# Edits to an antibody Fv against a DUF1934 domain-containing protein

Target, a DUF1934 domain-containing protein: MSEKKPVIVKVRGSWQDAQGQKDSIRTVAKGHHYFHRGKHYVIYEDETVQEGSKVSTVLKIDGGMMTLLRKGILEQEQRFEKGCEHTSIYRTPYGNIDLSVRTEALTVDYGEVAGRIDVRYGLWVNGAFQSQNRLHIEVEEDRGA

Starting Fv, with heavy (H:) and light (L:) chains each numbered sequentially: VH: QVQLQESGPGLVAPSQSLSITCTVSGFSRTNYGLNWVRQPPGKGLEWLGMIFPQNIKMYNSALKSRLSISKDNSKSQVFLKMNSLHTDDTARYYCARDRGVHLYYWGQGTTLTVSS VL: DIVLTQSPASLSASVGETVTITCRASGNLNNRLAWYQQKQGKSPQLLVYYGNKLADGVPSRFSGSGSGTQYSLKINSLQPEDFGSYYCQHLYLEDSTFGGGTKLEIK

This is the structural model for those sequences.
């Protein structure tokens, strides 16, 4: 396991639902990177002011797959692999949701600590199509401290 | 302090489309959802739908074909869109913030009248 | 789909009385049930969540009970400010829904 290094994680999600409605979200968070057994690990936490709403996220990345793990008020393990369908259970305060992800494209451009991941995928929620999604992740070294 | 304010057109004609905006002031970031609820004059509360993290949306099954919820995080706004309006859609429309099992912040609501 | 049936639909009572309002579900709610009070011309306000948990600032004369498909809201020693409408609610994905309401009137 490499030494953990501080990073800035920029996540941009965008999607278009079945009715053509488009939306996006942007997250910027501080986290840590390490490299272990051929994989990049990026750990970050969403800051929140509401009790019980904290979510810890781990991205596990190699050249052919990304796994997103969330712990806290939202619990999830979602795999993204080009040309594959992966199912998971998304545990939320609202109940458990069956997710199916069909990954159409995955691009990983990762150096030693910093990198970029781009994912395009279809999302099914409890068996029904919800949206066509894109996830863009940039990881940069945190040199401000 | 989270505050919610609904705004909408007030009066629309039948067969038209509705867009109501919920403006969220204070903290815009949360891992909980935003819900839409309506109340026709003199009648009970009706849950319309919600939006929560990963842009996951859930809708009242009886109205699902006419509803769309979206958001603009840069403006801290959530939108309720409803098409093919009927006079029965006349109601006070609320947005409300949840904590998973209950709605704990409610806006004051905005009245929509659907009339020729 | 989950259906919530509140009873009674209306209720008349005097100040100082104790009343109970019931909410029956068509399926197991796993305690995901909340109670709201709505006074005339106002937004609903949370009273009880997760079946039996009292919301902050709500007087202790309010209490929730029940499990599974049967839930109740009890109001001990009614006060003048308690008259209004009461709603139960299940918040759970597409099954989210309100009961039909109970109007509590002064006798």
């Amino acid at each position: 396991m490499s030494e953990k290094k501080p990073v800035i994680v920029k996540v941009r999600g965008s999607w278009q639902d079945a009715q053509g409605q488009k939306d996006s979200i942007r997250t910027v968070a501080k986290g840590h990177h390490y490299f272990h057994r051929g994989k990049h690990y990026v750990i970050y936490e969403d800051e929140t002011v509401q009790e019980g709403s904290k979510v810890s996220t781990v991205l596990k990345i190699d050249g052919g797959m990304m796994t997103l793990l969330r712990k806290g008020i939202l619990e999830q393990e979602q795999r993204f692999e080009k040309g594959c369908e992966h199912t998971s259970i998304y545990r939320t305060p609202y109940g458990n949701i069956d997710l199916s992800v069909r990954t159409e494209a995955l691009t990983v451009d990762y150096g030693e600590v910093a990198g970029r991941i781009d994912v395009r995928y279809g999302l099914w929620v409890n068996g029904a199509f919800q949206s066509q999604n894109r996830l863009h992740i940039e990881v940069e070294e945190d040199r401000g401290a | 302090q989270v505050q919610l304010q609904e705004s909408g057109p007030g009066l629309v004609a039948p067969s038209q489309s509705l867009s109501i905006t919920c403006t969220v002031s204070g903290f815009s970031r949360t891992n909980y959802g935003l819900n839409w609820v309506r109340q026709p004059p003199g009648k009970g509360l009706e849950w319309l739908g919600m939006i929560f993290p990963q842009n996951i949306k859930m809708y009242n099954s009886a109205l699902k074909s006419r509803l769309s919820i979206s958001k603009d995080n840069s403006k801290s706004q959530v939108f309720l869109k409803m098409n093919s309006l009927h006079t029965d859609d006349t109601a006070r429309y609320y947005c409300a913030r949840d904590r998973g099992v209950h709605l704990y912040y409610w806006g004051q609501g905005t009245t929509l009248t659907v009339s020729s | 789909d989950i259906v919530l049936t509140q009873s009674p639909a209306s209720l008349s009572a005097s100040v100082g009385e104790t009343v109970t309002i019931t909410c029956r579900a068509s399926g197991n709610l796993n305690n995901r049930l909340a109670w709201y009070q709505q006074k005339q011309g106002k937004s609903p306000q949370l009273l009880v969540y997760y079946g039996n948990k009292l919301a902050d600032g709500v007087p202790s004369r309010f209490s929730g009970s029940g499990s599974g498909t049967q839930y109740s809201l009890k109001i001990n020693s009614l006060q003048p400010e308690d008259f209004g409408s009461y709603y139960c609610q299940h918040l759970y994905l597409e099954d989210s829904t309100f009961g039909g309401g109970t109007k509590l009137e002064i006798k």

All structures and binding outcomes here are computed predictions, not assay measurements.

## 1. H:R29L

Predicted affinity after H:R29L stands level with that of the starting design, which remains the baseline. In CDR-H1, H:Arg29 forms a salt bridge with target Asp46, whereas leucine makes no lasting contact. H:Thr30 gains a hydrogen bond to the same aspartate, which may compensate.

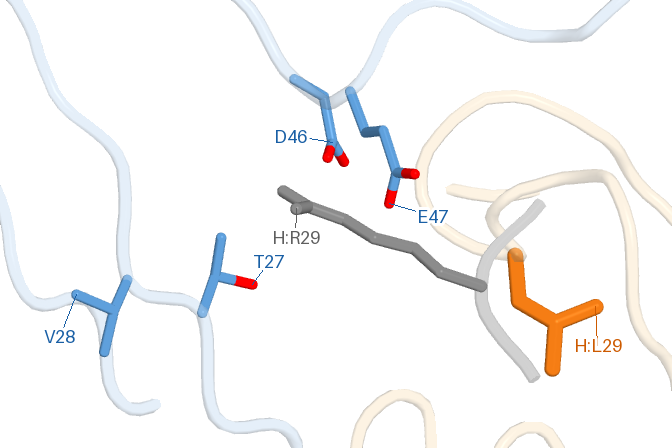
H:R29L, with the old side chain in gray, the new one in orange, and target residues including Asp46 and Glu47 in blue. Here and below, any dashes link polar atoms that lie close in one sampled model; a bond that most other predictions lack is treated as absent in the text.

## 2. H:Y32R

As modelled, H:Y32R is a non-event for binding and is not retained. In CDR-H1, H:Tyr32 rests against target Ile73 and Pro93, while arginine only grazes target Val49 and Glu51. The aromatic packing appears dispensable.

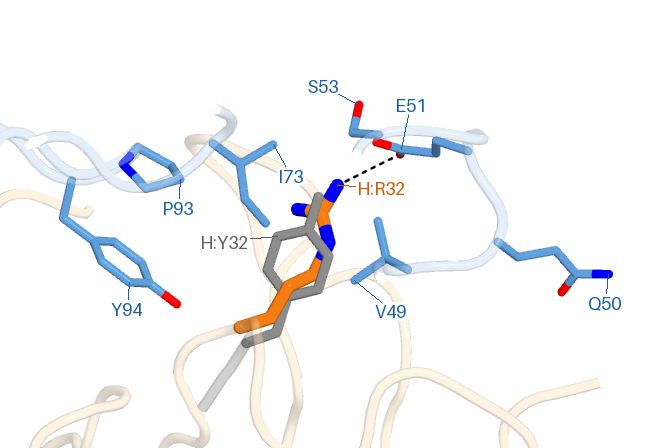
H:Y32R with target Val49, Glu51, Ile73 and Pro93.

## 3. H:F52Y

If H:F52Y is applied, binding is expected to fall sharply, so the baseline stays. In CDR-H2, H:Phe52 packs against target Tyr94 and Ile97. An added hydroxyl may be hard to bury there, although the variant yields no reliable pose to confirm this.

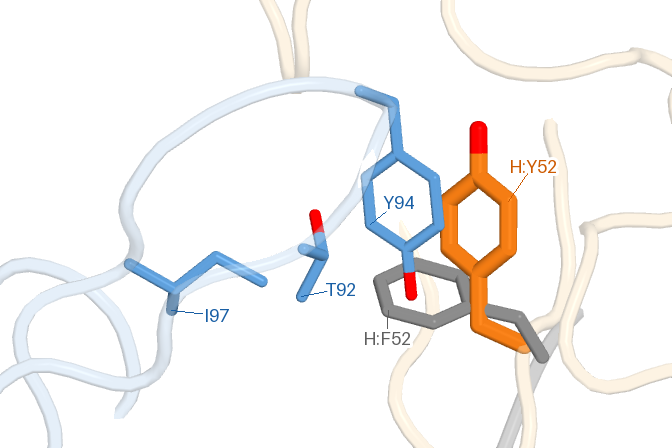
H:F52Y with target Thr92, Tyr94 and Ile97.

## 4. L:L93T

For predicted binding, L:L93T is beneficial, and it enters the baseline. In CDR-L3, leucine contacts target Tyr94 and Ile97; the smaller threonine contacts Gly95 and Ile97. The pose shifts, bringing H:Phe52 against target Tyr90 and H:Ile56 against target Leu99 and Val125. This hydrophobic packing may outweigh the lost salt bridges to target Asp46 and Asp17.

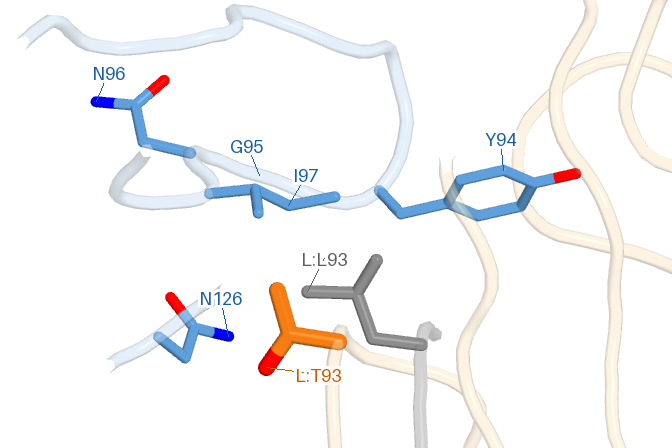
L:L93T with target Tyr94, Gly95 and Ile97.

## 5. H:G100H

The H:G100H form is predicted to grip the target more tightly and is carried forward. In CDR-H3, the glycine's backbone hydrogen bond to target Tyr94 disappears, and histidine finds no stable partner. The benefit may be indirect: H:Asn31 and H:Pro53 now engage target Gln50, and H:Tyr32 meets target Tyr94.

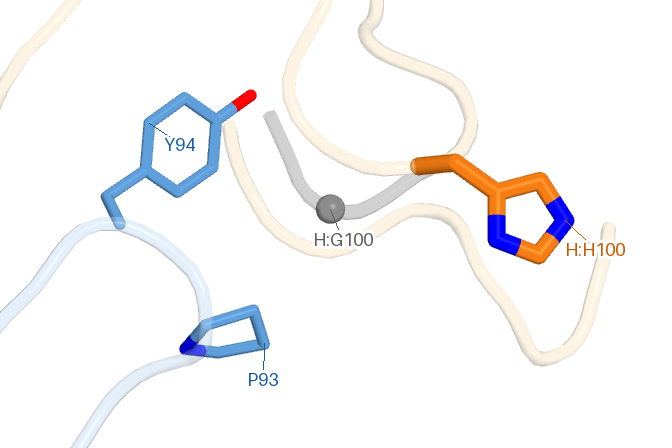
H:G100H with target Pro93 and Tyr94.

## 6. H:F52Y

Computed affinity after H:F52Y stands far below that of the updated baseline, and the edit is rejected. H:Phe52 here lies against target Tyr90, Tyr94 and Ile97, and the tyrosine variant again cannot be placed with confidence. The repeat suggests that this patch tolerates the hydroxyl poorly.

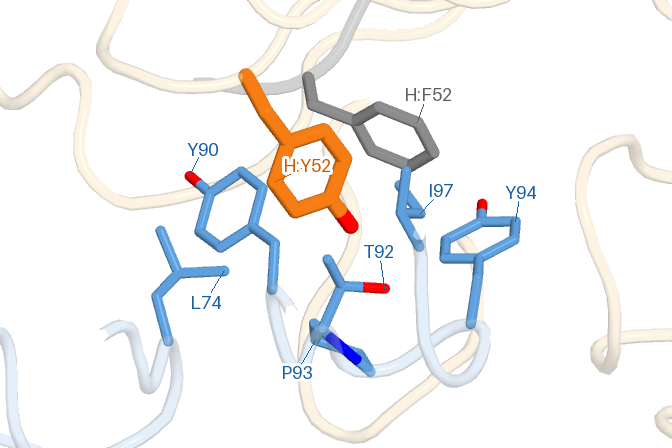
H:F52Y with target Tyr90, Tyr94 and Ile97.

## 7. H:Y32F + H:K57R + L:Y92N

As modelled, H:Y32F + H:K57R + L:Y92N is a loss for binding and is dropped. H:Phe32 contacts target Gln50 in place of Ile73, Leu74, Pro93 and Tyr94. L:Tyr92 covers target Tyr94 and Gly95, whereas asparagine scarcely reaches Tyr94. H:Arg57 keeps the contacts with target Gln130 and adds Trp15 packing and an Asp17 salt bridge. Lost aromatic packing may outweigh these gains, but no edit is isolated.

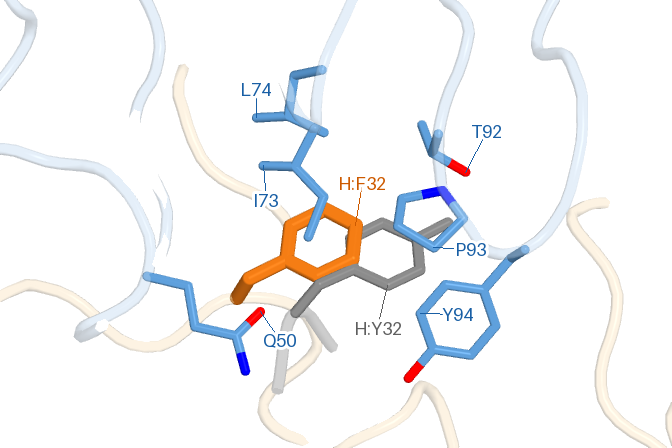
H:Y32F with target Gln50, Ile73, Leu74 and Tyr94.

## 8. H:Y32F + H:F52V + H:P53W

If H:Y32F + H:F52V + H:P53W is applied, binding is expected to stay flat, leaving the baseline unchanged. H:Phe32 only brushes target Glu51, and H:Val52 keeps target Tyr94 but releases Tyr90 and Ile97. In a shifted pose, H:Trp53 reaches both released residues, which the proline does not, and hydrogen-bonds to target Gln50 and the Val49 backbone. Its large ring may replace the packing lost next door.

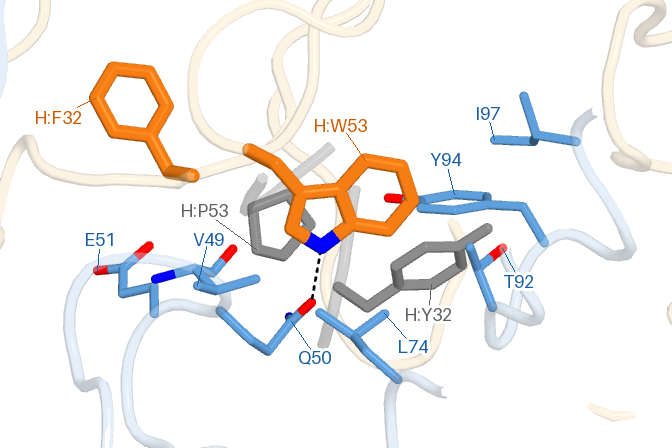
H:P53W and H:Y32F with target Val49, Gln50, Glu51 and Tyr94.

## 9. H:Q54E + L:T93L

For computed binding, H:Q54E + L:T93L is beneficial, and both edits are kept. In CDR-H2, H:Glu54 retains the glutamine's packing and hydrogen bond with target Tyr90 but leaves Val49, Arg70 and Leu74. The restored L:Leu93 touches the same residues as threonine, and H:Asn35 gains a hydrogen bond to target Tyr94. A carboxylate may accept the Tyr90 hydrogen bond better, though its effect cannot be separated from the reversion.

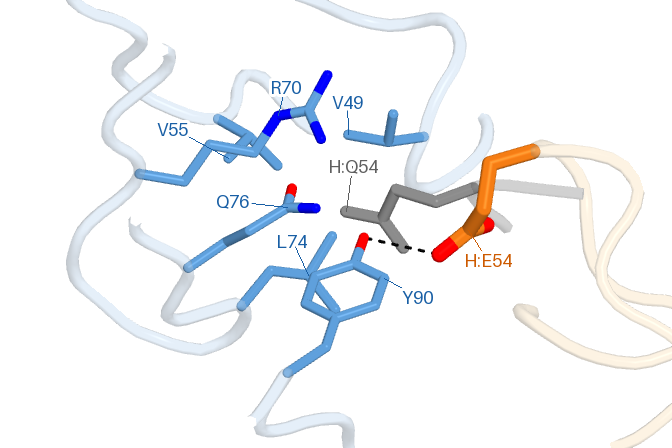
H:Q54E with target Val49, Arg70, Leu74 and Tyr90.

## 10. H:M58K

The H:M58K form is predicted to grip the target far less tightly and is discarded. In CDR-H2, H:Met58 sits on target Ile97 and Val125. The lysine variant has no dependable pose, plausibly because a charge is costly against these aliphatic side chains.

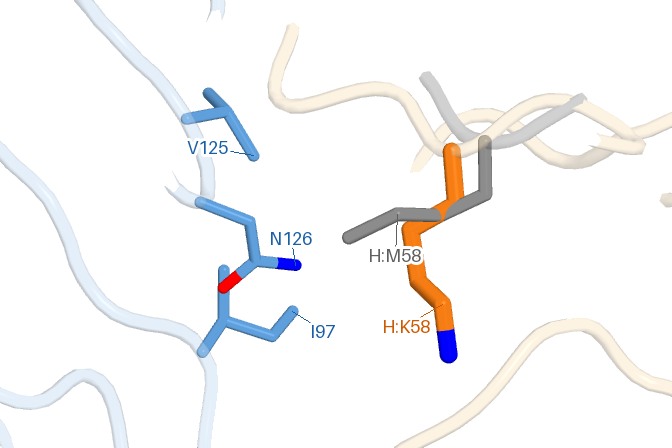
H:M58K with target Ile97, Val125 and Asn126.

## 11. H:N31Y + H:R97H + H:D98V

Predicted affinity after H:N31Y + H:R97H + H:D98V stands below that of the baseline, which is retained. The pose moves, with H:Tyr31 as marginal a contact as the asparagine. In CDR-H3, H:His97 trades the arginine's salt bridge with target Glu51 for contact with Val49. H:Val98 still touches target Tyr94 but lacks the aspartate's hydrogen bond. These polar losses may contribute to the decline.

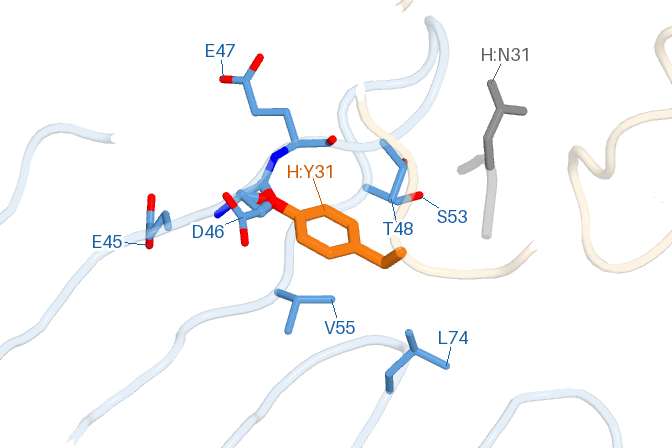
H:N31Y with target Asp46, Glu47 and Thr48, the old binder overlaid on the new pose.

## 12. H:I56A + L:R32Y + L:Y92N

As modelled, H:I56A + L:R32Y + L:Y92N is a large loss for binding and is not adopted. In the baseline, H:Ile56 contacts target Tyr90 and Val125, L:Arg32 hydrogen-bonds to the target Pro93 backbone, and L:Tyr92 covers target Tyr94 and Gly95. The variant gives no trustworthy pose, and disruption at any of these sites could be responsible.

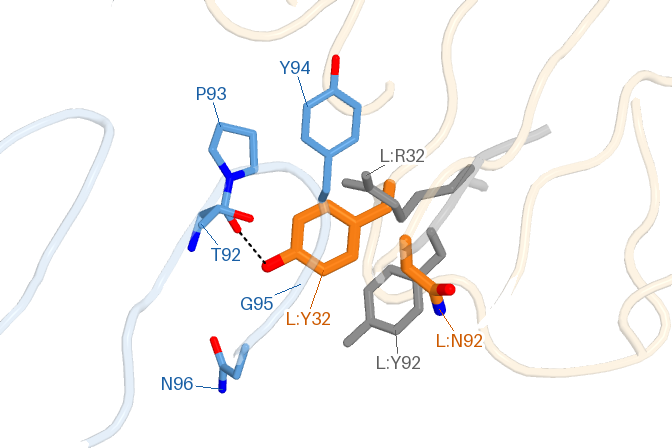
L:R32Y and L:Y92N with target Pro93, Tyr94 and Gly95.

## 13. H:N55G

If H:N55G is applied, binding is expected to rise, and the variant becomes the baseline. In CDR-H2, asparagine packs against target Trp15 and Asp23, while glycine only skims Trp15 and Gln130. Removing the side chain may permit the accompanying pose shift, in which framework H:Lys71 forms a salt bridge with target Asp23 and H:Asn31 hydrogen-bonds to the target Thr48 backbone.

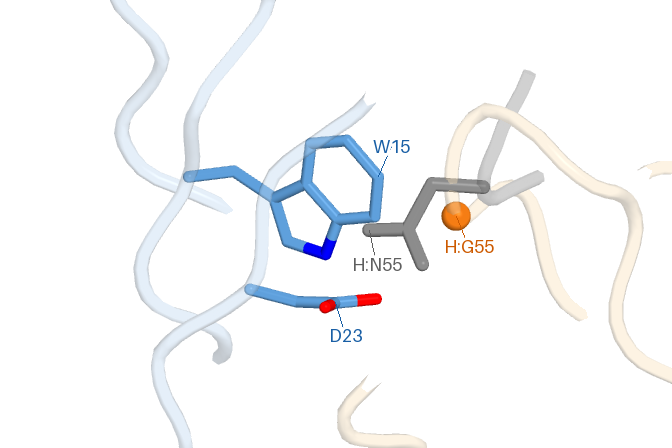
H:N55G with target Trp15 and Asp23.

## 14. L:L91N

For predicted binding, L:L91N is harmful, so leucine stays. This CDR-L3 leucine has no persistent target contact, whereas asparagine meets target Pro93 and Tyr94. That added contact does not explain the decline. Burying a polar amide may be costly, as may losing the hydrogen bond from H:Asn31 to target Thr48.

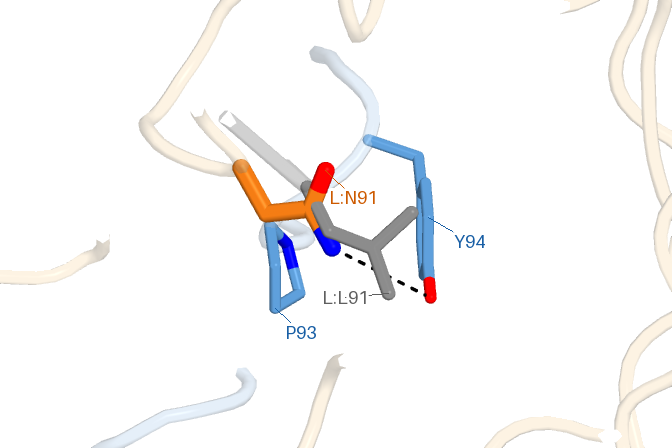
L:L91N with target Pro93 and Tyr94, the old binder overlaid on the new pose.

## 15. H:K57A + H:R99K

The H:K57A + H:R99K form is computed to hold the target far less tightly and is set aside. H:Ala57 keeps the backbone hydrogen bond to target Gln130 but loses the lysine's packing there and its salt bridge with target Asp17. Neither H:Arg99 nor H:Lys99 steadily contacts the target. The alanine is thus the likelier cause, although it is not tested alone and variant 4 tolerates losing the bridge.

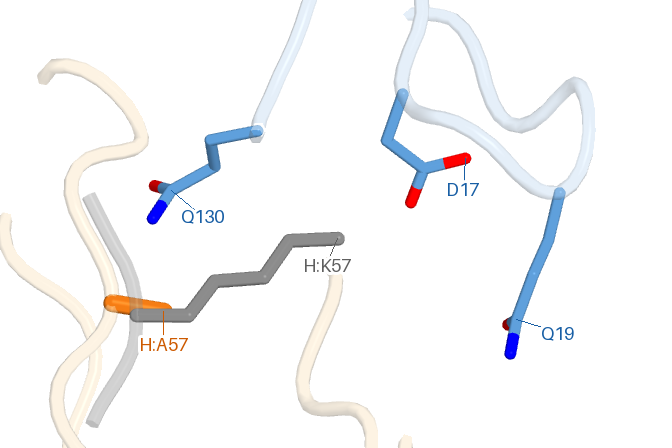
H:K57A with target Asp17, Gln19 and Gln130.

## 16. H:G33V + H:L34M + H:M58F

Predicted affinity after H:G33V + H:L34M + H:M58F stands above that of the baseline, and all three edits are kept. In CDR-H1, H:Val33 reaches target Tyr94, which glycine does not, while H:Met34, like leucine, has no steady target partner. H:Phe58 extends the methionine's contact with target Ile97 to Val125. Fuller hydrophobic packing is a plausible shared explanation.

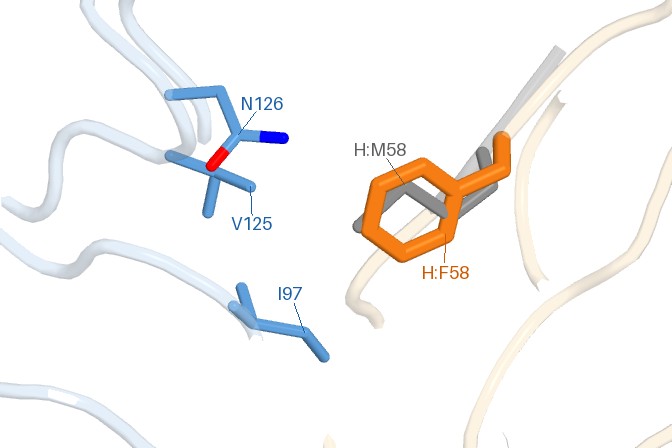
H:M58F with target Ile97, Val125 and Asn126.

## Final design and target preferences

Variant 16 is the best design overall and is predicted to bind far better than the start. It carries H:G33V + H:L34M + H:Q54E + H:N55G + H:M58F + H:G100H.

Final sequence: VH: QVQLQESGPGLVAPSQSLSITCTVSGFSRTNYVMNWVRQPPGKGLEWLGMIFPEGIKFYNSALKSRLSISKDNSKSQVFLKMNSLHTDDTARYYCARDRHVHLYYWGQGTTLTVSS VL: DIVLTQSPASLSASVGETVTITCRASGNLNNRLAWYQQKQGKSPQLLVYYGNKLADGVPSRFSGSGSGTQYSLKINSLQPEDFGSYYCQHLYLEDSTFGGGTKLEIK

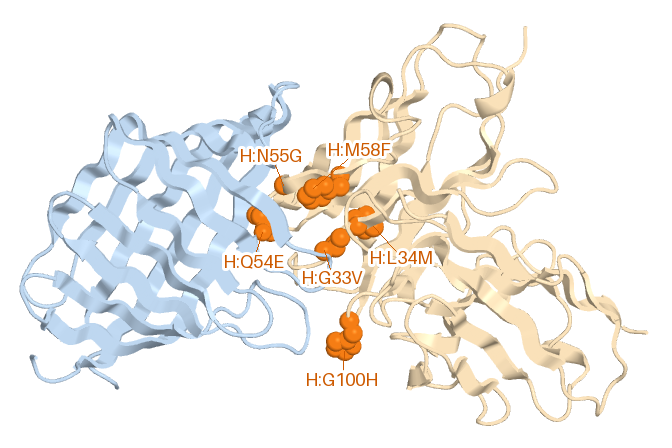
The final complex, with the target in pale blue, the binder in pale orange and side chains that differ from the start as orange spheres.

The predictions favor surrounding target Tyr94 with nonpolar and aromatic side chains, including H:Val33, H:Phe52, H:Val101, L:Leu91, L:Tyr92 and L:Leu93, although threonine also serves at the last position. They likewise favor hydrophobic H:Ile56 and H:Phe58 across the target strand residues Tyr90, Ile97 and Val125, with glycine at H:55.

Polar contacts complete the favored interface. Acidic H:Glu54 and H:Asp98 hydrogen-bond to target Tyr90 and Tyr94, respectively, while basic H:Lys57, H:Lys71 and H:Arg97 pair with target Asp17, Asp23 and Glu51. H:29 and H:32 appear more permissive.

The predictions disfavor tyrosine at H:52, lysine at H:58 and asparagine at L:91. With less certainty, because the edits come in groups, they also argue against shortening H:Ile56 or H:Lys57, removing the L:Tyr92 ring, or giving up the charges of H:Arg97, H:Asp98 and L:Arg32.